# Side-chain changes in a minibinder against a bacterial iron-sulfur cluster assembly protein

The target, a bacterial iron-sulfur cluster assembly protein, had the sequence: MVDRESLNEIEKQVFDRVITVRDPEFGQTIGSRGLIDEVRVEGDTAYVTYHLTVPFCPDVFALYIGGEIRKKALEVPGIEKAVVRVSGHIHAEALNQKLQEGGG

The starting design, a 78-residue minibinder, had the sequence: MTLREVLEQMFDNMEEWAAKKGNPLIERRLRELKRDMFREVAGRAGLEFEEHPDEIFDVYRKVEKRFFEILEEAEANN

Folding the sequences together gives this model.
């Protein structure tokens, strides 16, 4: 879980945008569920790590959420690229490979 | 991707997870749940996720809820 107070200004902006992504399980935002595990910005690139409520979520849902996080991060002025990673899923390695290819 | 394909992914993942647990009750009840859910959604199996995301999310939530009920039942028998 991210400690917002530890983030610098642009990282706070990224965090505030990505937490608005809706959790398909409950229709609530992923921020209200605490699903964002890391936000970091280096240069013009945002790095965001998230997890899901269950480790067996359909692969397509995991990728959908990652894509939405990427879109929200890219809305922040000064962010030109977004690297999004999922943790805790039974297929995390394969999903992250796909997320990186789609982002790349 | 269609509702059928989403459910196939979901059940594949749940079956993989359940096999690691090795509990025959969980595995049997999961097979029963799979058959029940595919029968229940048969008339909607072709719905596309991009066009009907909320309806497909509703089915996902129902499967998840029923799977957790199976897990609770298995714990009660131990």
């Amino acid at each position: 879980m991210v400690d917002r107070e530890s983030l610098n200004e642009i990282e706070k902006q990224v965090f505030d945008r990505v937490i608005t992504v809706r959790d398909p399980e409950f229709g609530q935002t992923i921020g209200s569920r605490g699903l964002i595990d890391e936000v970091r910005v280096e240069g013009d690139t945002a790095y965001v790590t998230y997890h899901l409520t269950v480790p067996f979520c359909p692969d397509v849902f995991a990728l959908y959420i990652g894509g939405e996080i990427r879109k929200k991060a890219l809305e922040v002025p000064g962010i030109e690229k977004a690297v999004v990673r999922v943790s805790g899923h039974i297929h995390a390695e394969a999903l992250n490979q796909k997320l990186q290819e789609g982002g790349g | 991707m269609t509702l059928r394909e989403v459910l196939e992914q979901m059940f594949d993942n749940m079956e993989e997870w359940a096999a690691k647990k090795g509990n025959p009750l969980i595995e049997r009840r999961l097979r029963e749940l799979k058959r029940d859910m595919f029968r229940e959604v048969a008339g909607r199996a072709g719905l596309e996720f991009e066009e009907h995301p909320d309806e497909i999310f509703d089915v996902y939530r129902k499967v998840e809820k029923r799977f957790f009920e199976i897990l609770e039942e298995a714990e009660a028998n131990n």

The site comprised the target's loop residues Arg22, Pro24 to Phe26, Thr53 to Pro58 and His89 to His91, together with helical Asp59, Val60, Phe61 and Tyr64. The binder approached it mainly through its first and third helices. All structures here were modeled, and every effect on binding is a prediction, not a measurement. Each step applied one or more swaps to the best design so far, called the template.

## The first helix

Once Val6Tyr and Glu16Lys were introduced, the predicted interaction weakened greatly, and the starting design remained the template. Binder Val6 had rested against target Pro58, Val60 and Phe61, while Glu16 had touched target Ile90 and hydrogen-bonded to His91. The variant could not be placed reliably, so crowding by tyrosine could not be distinguished from the effect of reversing the charge.

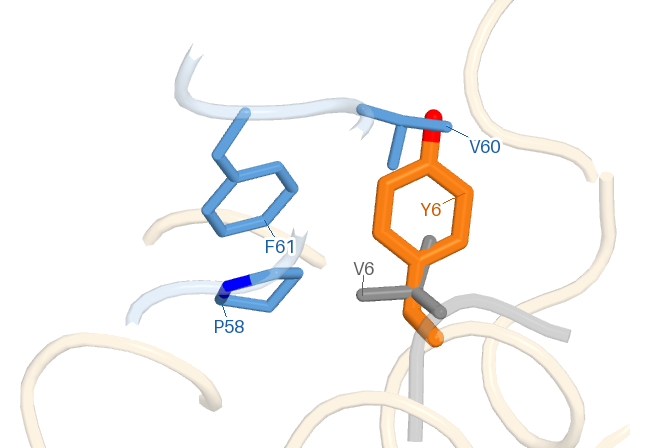
Val6Tyr beside target Pro58, Val60 and Phe61, with the old side chain gray, the new one orange and target residues blue. Only one of the repeated predictions is pictured each time, with dashes for its possible hydrogen bonds; the text goes by what most predictions agree on, which may be fewer bonds.

On the next prediction, Glu16Arg alone would make binding far weaker, and it was discarded. Again no dependable complex emerged. A carboxylate can accept a hydrogen bond from histidine whereas arginine cannot, which suggested that the link to target His91 mattered.

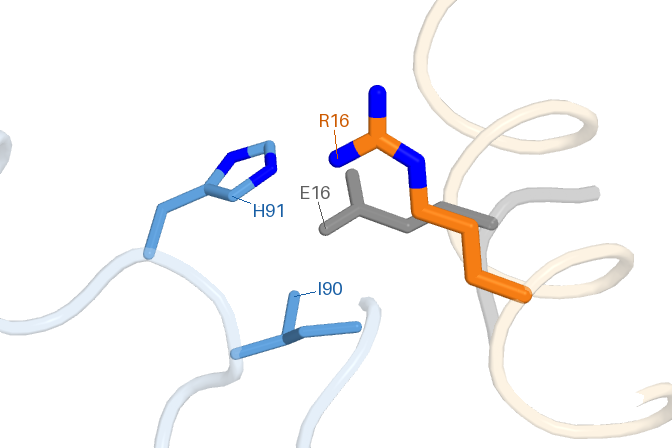
Glu16Arg near target Ile90 and His91.

## Around target Glu25 and Phe56

The Glu64Arg variant's engagement with the target likely intensified, and it became the template. On the third helix, binder Glu64 had sat close to target Glu25, pairing like charges. Arginine formed a salt bridge there and also reached target Phe26, apparently turning repulsion into attraction.

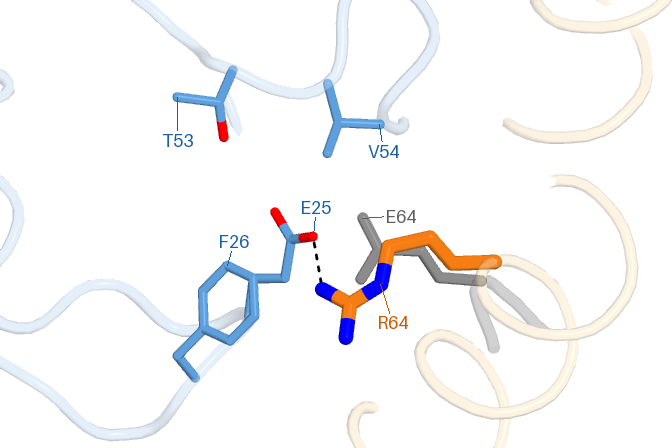
Glu64Arg with target Glu25, Phe26, Thr53 and Val54.

Given Trp17Tyr, the model expected essentially unaltered binding, so the template was unchanged. On the first helix, tyrosine kept tryptophan's contact with target Phe56 and added Pro55. Either aromatic side chain seemed adequate for this nonpolar surface.

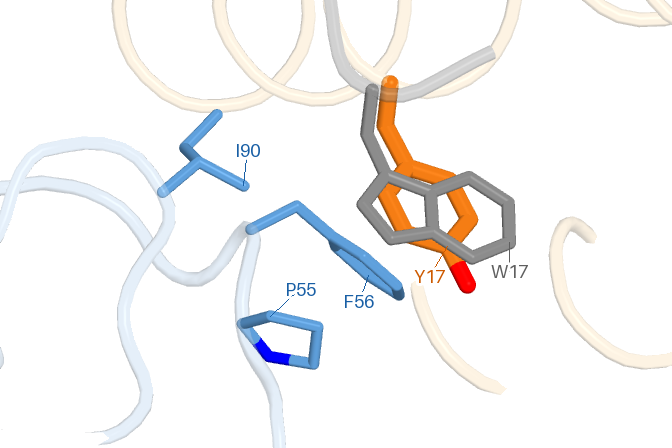
Trp17Tyr beside target Pro55, Phe56 and Ile90.

Applied to the template, Phe57Val disfavored predicted binding and was dropped. Binder Phe57, on the third helix, had lain against target Pro24 and Phe61. Valine kept Pro24 and touched Glu25 but missed Phe61, probably being too short to replace the ring. Binder Trp17 also lost target Phe56.

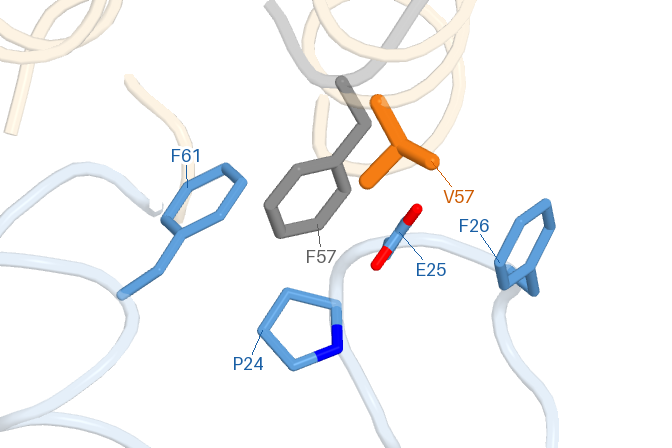
Phe57Val among target Pro24, Glu25, Phe26 and Phe61.

## Polar contacts on both helices

Once Glu16His and Arg64Ser were introduced, the modeled interaction weakened sharply, and neither was kept. The pair removed both the carboxylate facing target His91 and the positive charge facing target Glu25. With the resulting arrangement uncertain, their separate costs remained unknown.

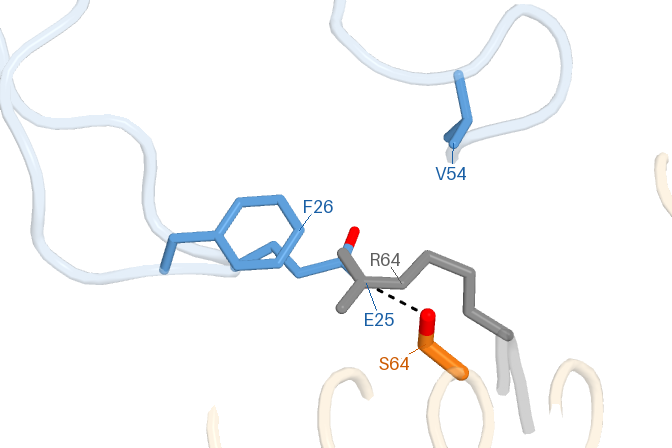
Arg64Ser near target Glu25, Phe26 and Val54.

By prediction, Glu16Ile with Arg64Gln would make binding much weaker, so the template stood. Isoleucine still touched target Ile90 but could not hydrogen-bond to His91, and neutral glutamine only grazed target Glu25 and Val54. Binder Asn13 gained hydrogen bonds to target His91 and the Phe56 backbone, which apparently did not compensate.

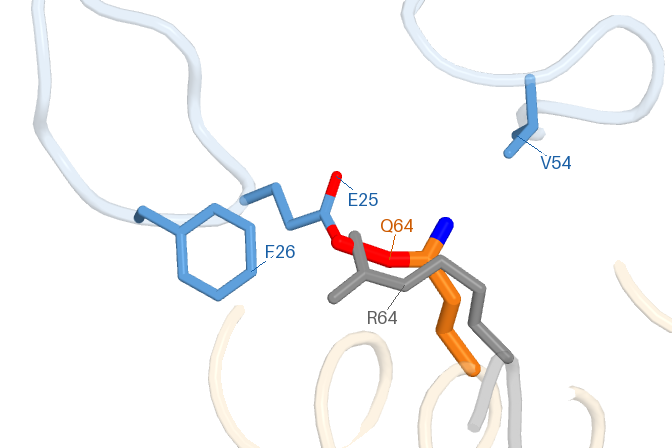
Arg64Gln near target Glu25, Phe26 and Val54.

## The central segment and its edges

With Asn13His and Tyr60Arg, engagement likely faded severely, and the variant was rejected. Binder Asn13, on the first helix, had hydrogen-bonded to target Asp59 and the Cys57 backbone. Tyr60, on the third, had covered target Cys57, Pro58 and Phe61 and hydrogen-bonded to Glu25. No trustworthy placement remained, perhaps because histidine fitted poorly or arginine put charge against nonpolar groups.

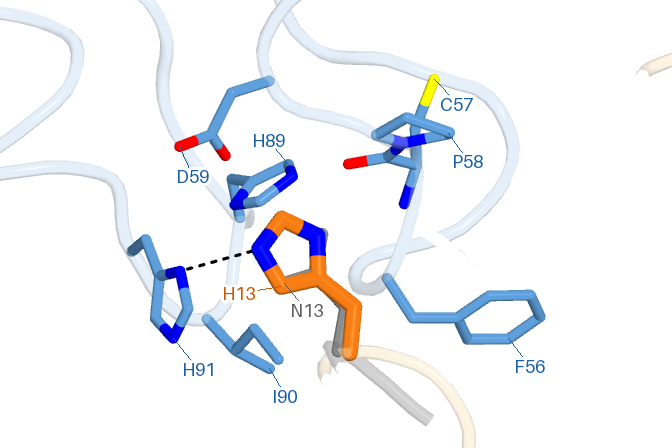
Asn13His beside target Phe56 to Asp59 and His89 to His91.

Given Phe49Arg and Phe68Asp, the model expected diminished binding, and both were set aside. Phe49, in a binder loop, had touched target Phe61, and Phe68, on the third helix, had touched target Phe56. Neither charged replacement held a lasting contact, consistent with these aromatic surfaces preferring nonpolar partners.

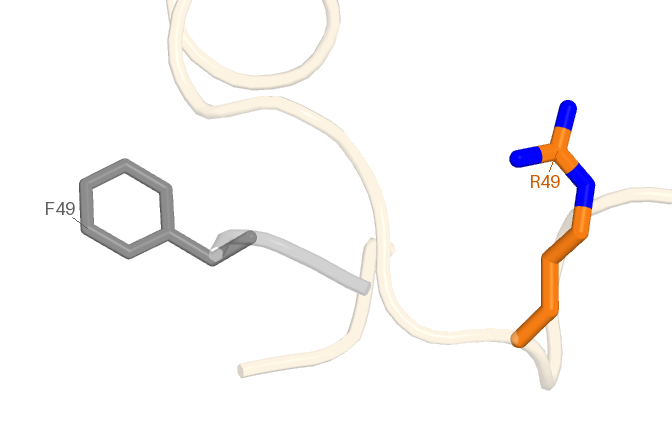
Phe49Arg, with the old binder laid onto the new pose and no target residue close enough to draw.

Applied together, Asn13Leu and Tyr60Val strongly disfavored predicted binding and were not retained. The model could not settle on a complex. Leucine lacked asparagine's hydrogen-bonding amide, and valine lacked the ring that had covered target Pro58 and Phe61. Either loss could have been responsible.

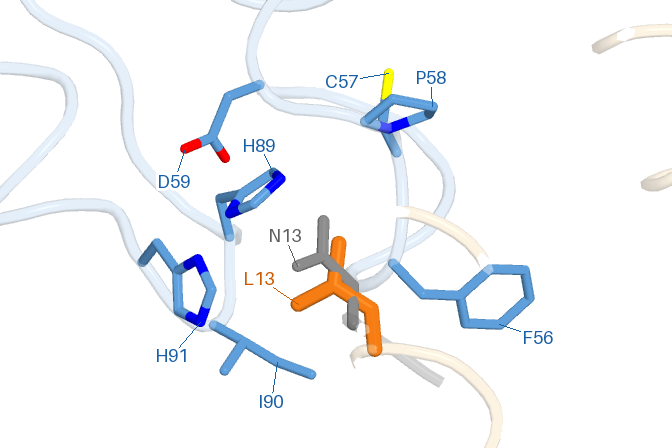
Asn13Leu beside target Phe56 to Asp59 and His89 to His91.

Once Pro53Met and Tyr60Phe were introduced, the computed interaction strengthened, giving a new template. On the third helix, Met53 reached target Tyr64, whereas proline had made no stable contact. Phe60 gave up the hydrogen bond to target Glu25 but kept Pro58 and Phe61 and added Pro24, suggesting that the hydroxyl was dispensable. Binder Asp54 also gained a salt bridge to target Arg22. Neither swap could be credited alone.

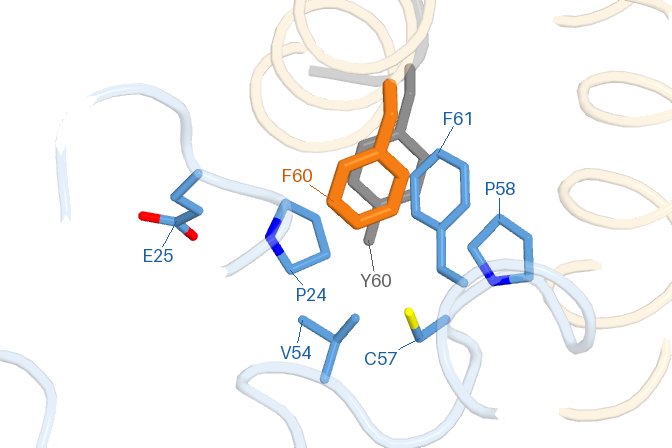
Tyr60Phe among target Pro24, Glu25, Val54, Cys57, Pro58 and Phe61.

In the model, Gln9Phe with Asp58Pro would make binding far weaker, and the pair was discarded. No credible placement was found. Binder Gln9, on the first helix, had hydrogen-bonded to the backbone of target Asp59 and Val60, which a phenyl ring cannot do. Binder Asp58 had no regular target contact, but proline could have distorted the third helix.

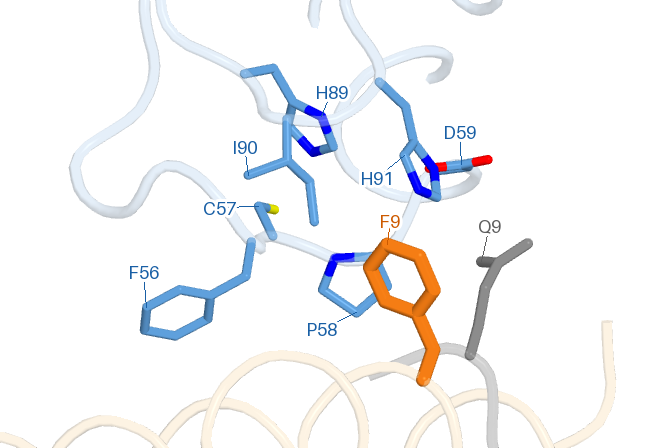
Gln9Phe near target Phe56 to Asp59 and His89 to His91.

## Packing over target Phe56 and Pro58

With Met10Ala and Lys20Pro, both on the first helix, engagement likely intensified, and this variant became the template. Alanine touched target Pro58 as methionine had, and position 20 stayed off the target, so direct contacts did not explain the gain. The helices may have settled differently, since binder Trp17 now reached target Ile90 and binder Phe60 reached target Val54.

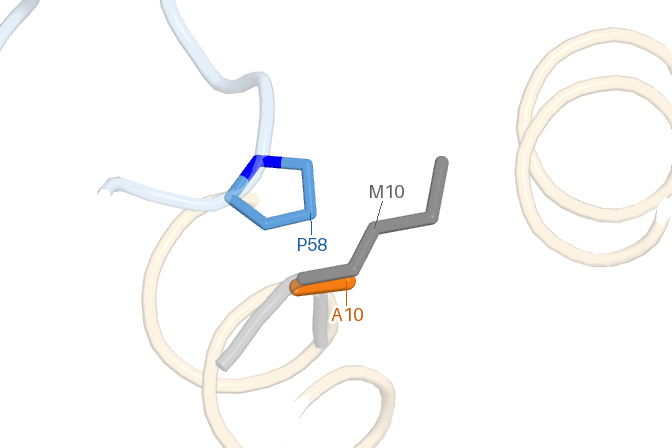
Met10Ala against target Pro58.

Given Phe67Leu, the model expected about the same binding, and the template kept phenylalanine. Leucine preserved this third-helix contact with target Phe56, implying that nonpolar bulk sufficed without a ring.

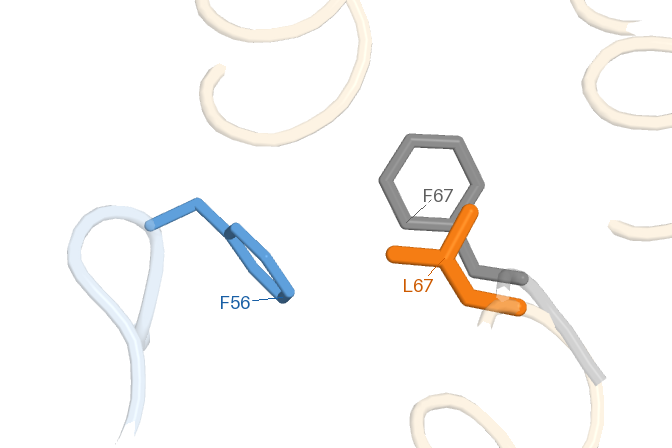
Phe67Leu against target Phe56.

Applied to the template, Ala10Arg and Phe49Lys heavily disfavored predicted binding and were rejected. Arg10 kept target Pro58, touched Phe56 and formed a salt bridge with Glu25. However, Lys49 abandoned phenylalanine's contacts with target Val60, Phe61 and Tyr64, and binder Met53 and Phe60 lost some packing. The new ion pair seemingly could not offset these losses.

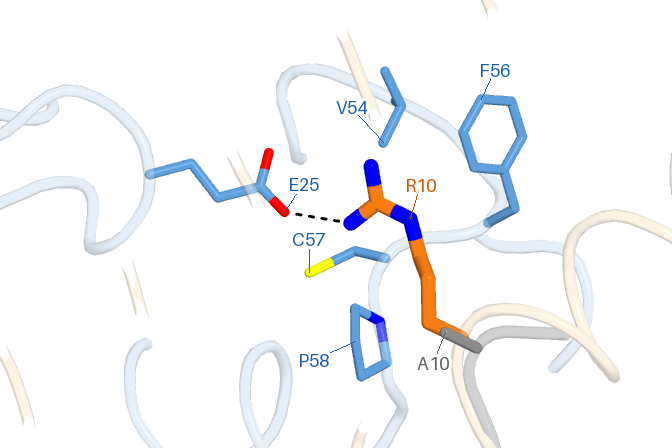
Ala10Arg among target Glu25, Val54, Phe56, Cys57 and Pro58.

Once Ala10Lys was introduced alone, the predicted interaction weakened, and alanine was retained. Lysine still touched target Pro58 but formed no salt bridge, while binder Val6 and Ile56 lost target Phe61. A long, charged side chain here probably disturbed neighboring packing.

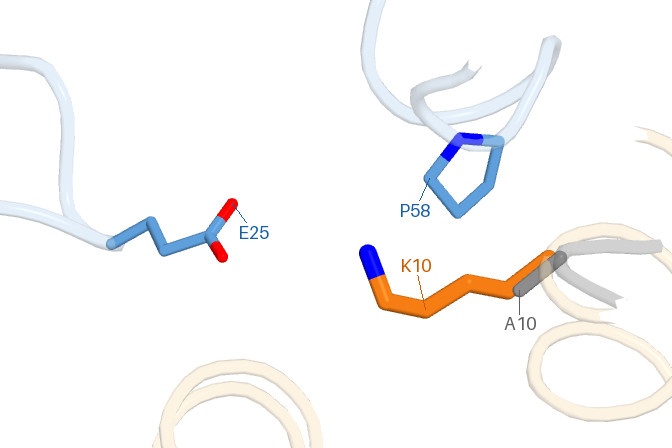
Ala10Lys near target Glu25 and Pro58.

## The resulting interface

The best design carried Met10Ala, Lys20Pro, Pro53Met, Tyr60Phe and Glu64Arg. Its interface was modeled with confidence, and its predicted binding far exceeded that of the starting design.

Its sequence was: MTLREVLEQAFDNMEEWAAPKGNPLIERRLRELKRDMFREVAGRAGLEFEEHMDEIFDVFRKVRKRFFEILEEAEANN

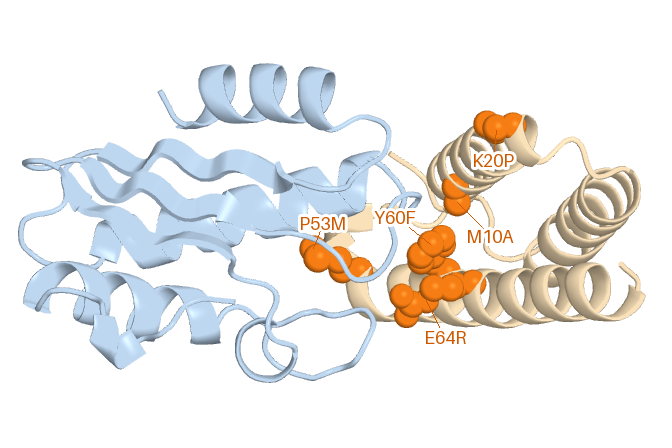
The whole final complex, with the target pale blue, the binder pale orange and side chains that differ from the start as orange spheres.

The predictions favored nonpolar cover for the target's central segment. Target Pro58 and Phe61 were met by an aromatic ring at binder position 60, Phe61 also by binder Phe49 and Phe57, and target Tyr64 by binder Met53. Around target Phe56, binder position 17 accepted tryptophan or tyrosine and position 67 phenylalanine or leucine, with Phe68 alongside. Position 10 fared best with alanine, although that swap came with Lys20Pro.

Among polar groups, the predictions favored binder Arg64 opposite target Glu25 and binder Glu16 opposite target His91. They also favored keeping the amides of binder Gln9 and Asn13 against the target's Cys57 to Val60 stretch, though these were changed only in paired swaps. They argued against negative charge at binder position 64, positive charge at 10 or 16, and shrinking Phe57, and, less directly, against charged residues at 49, 60 or 68.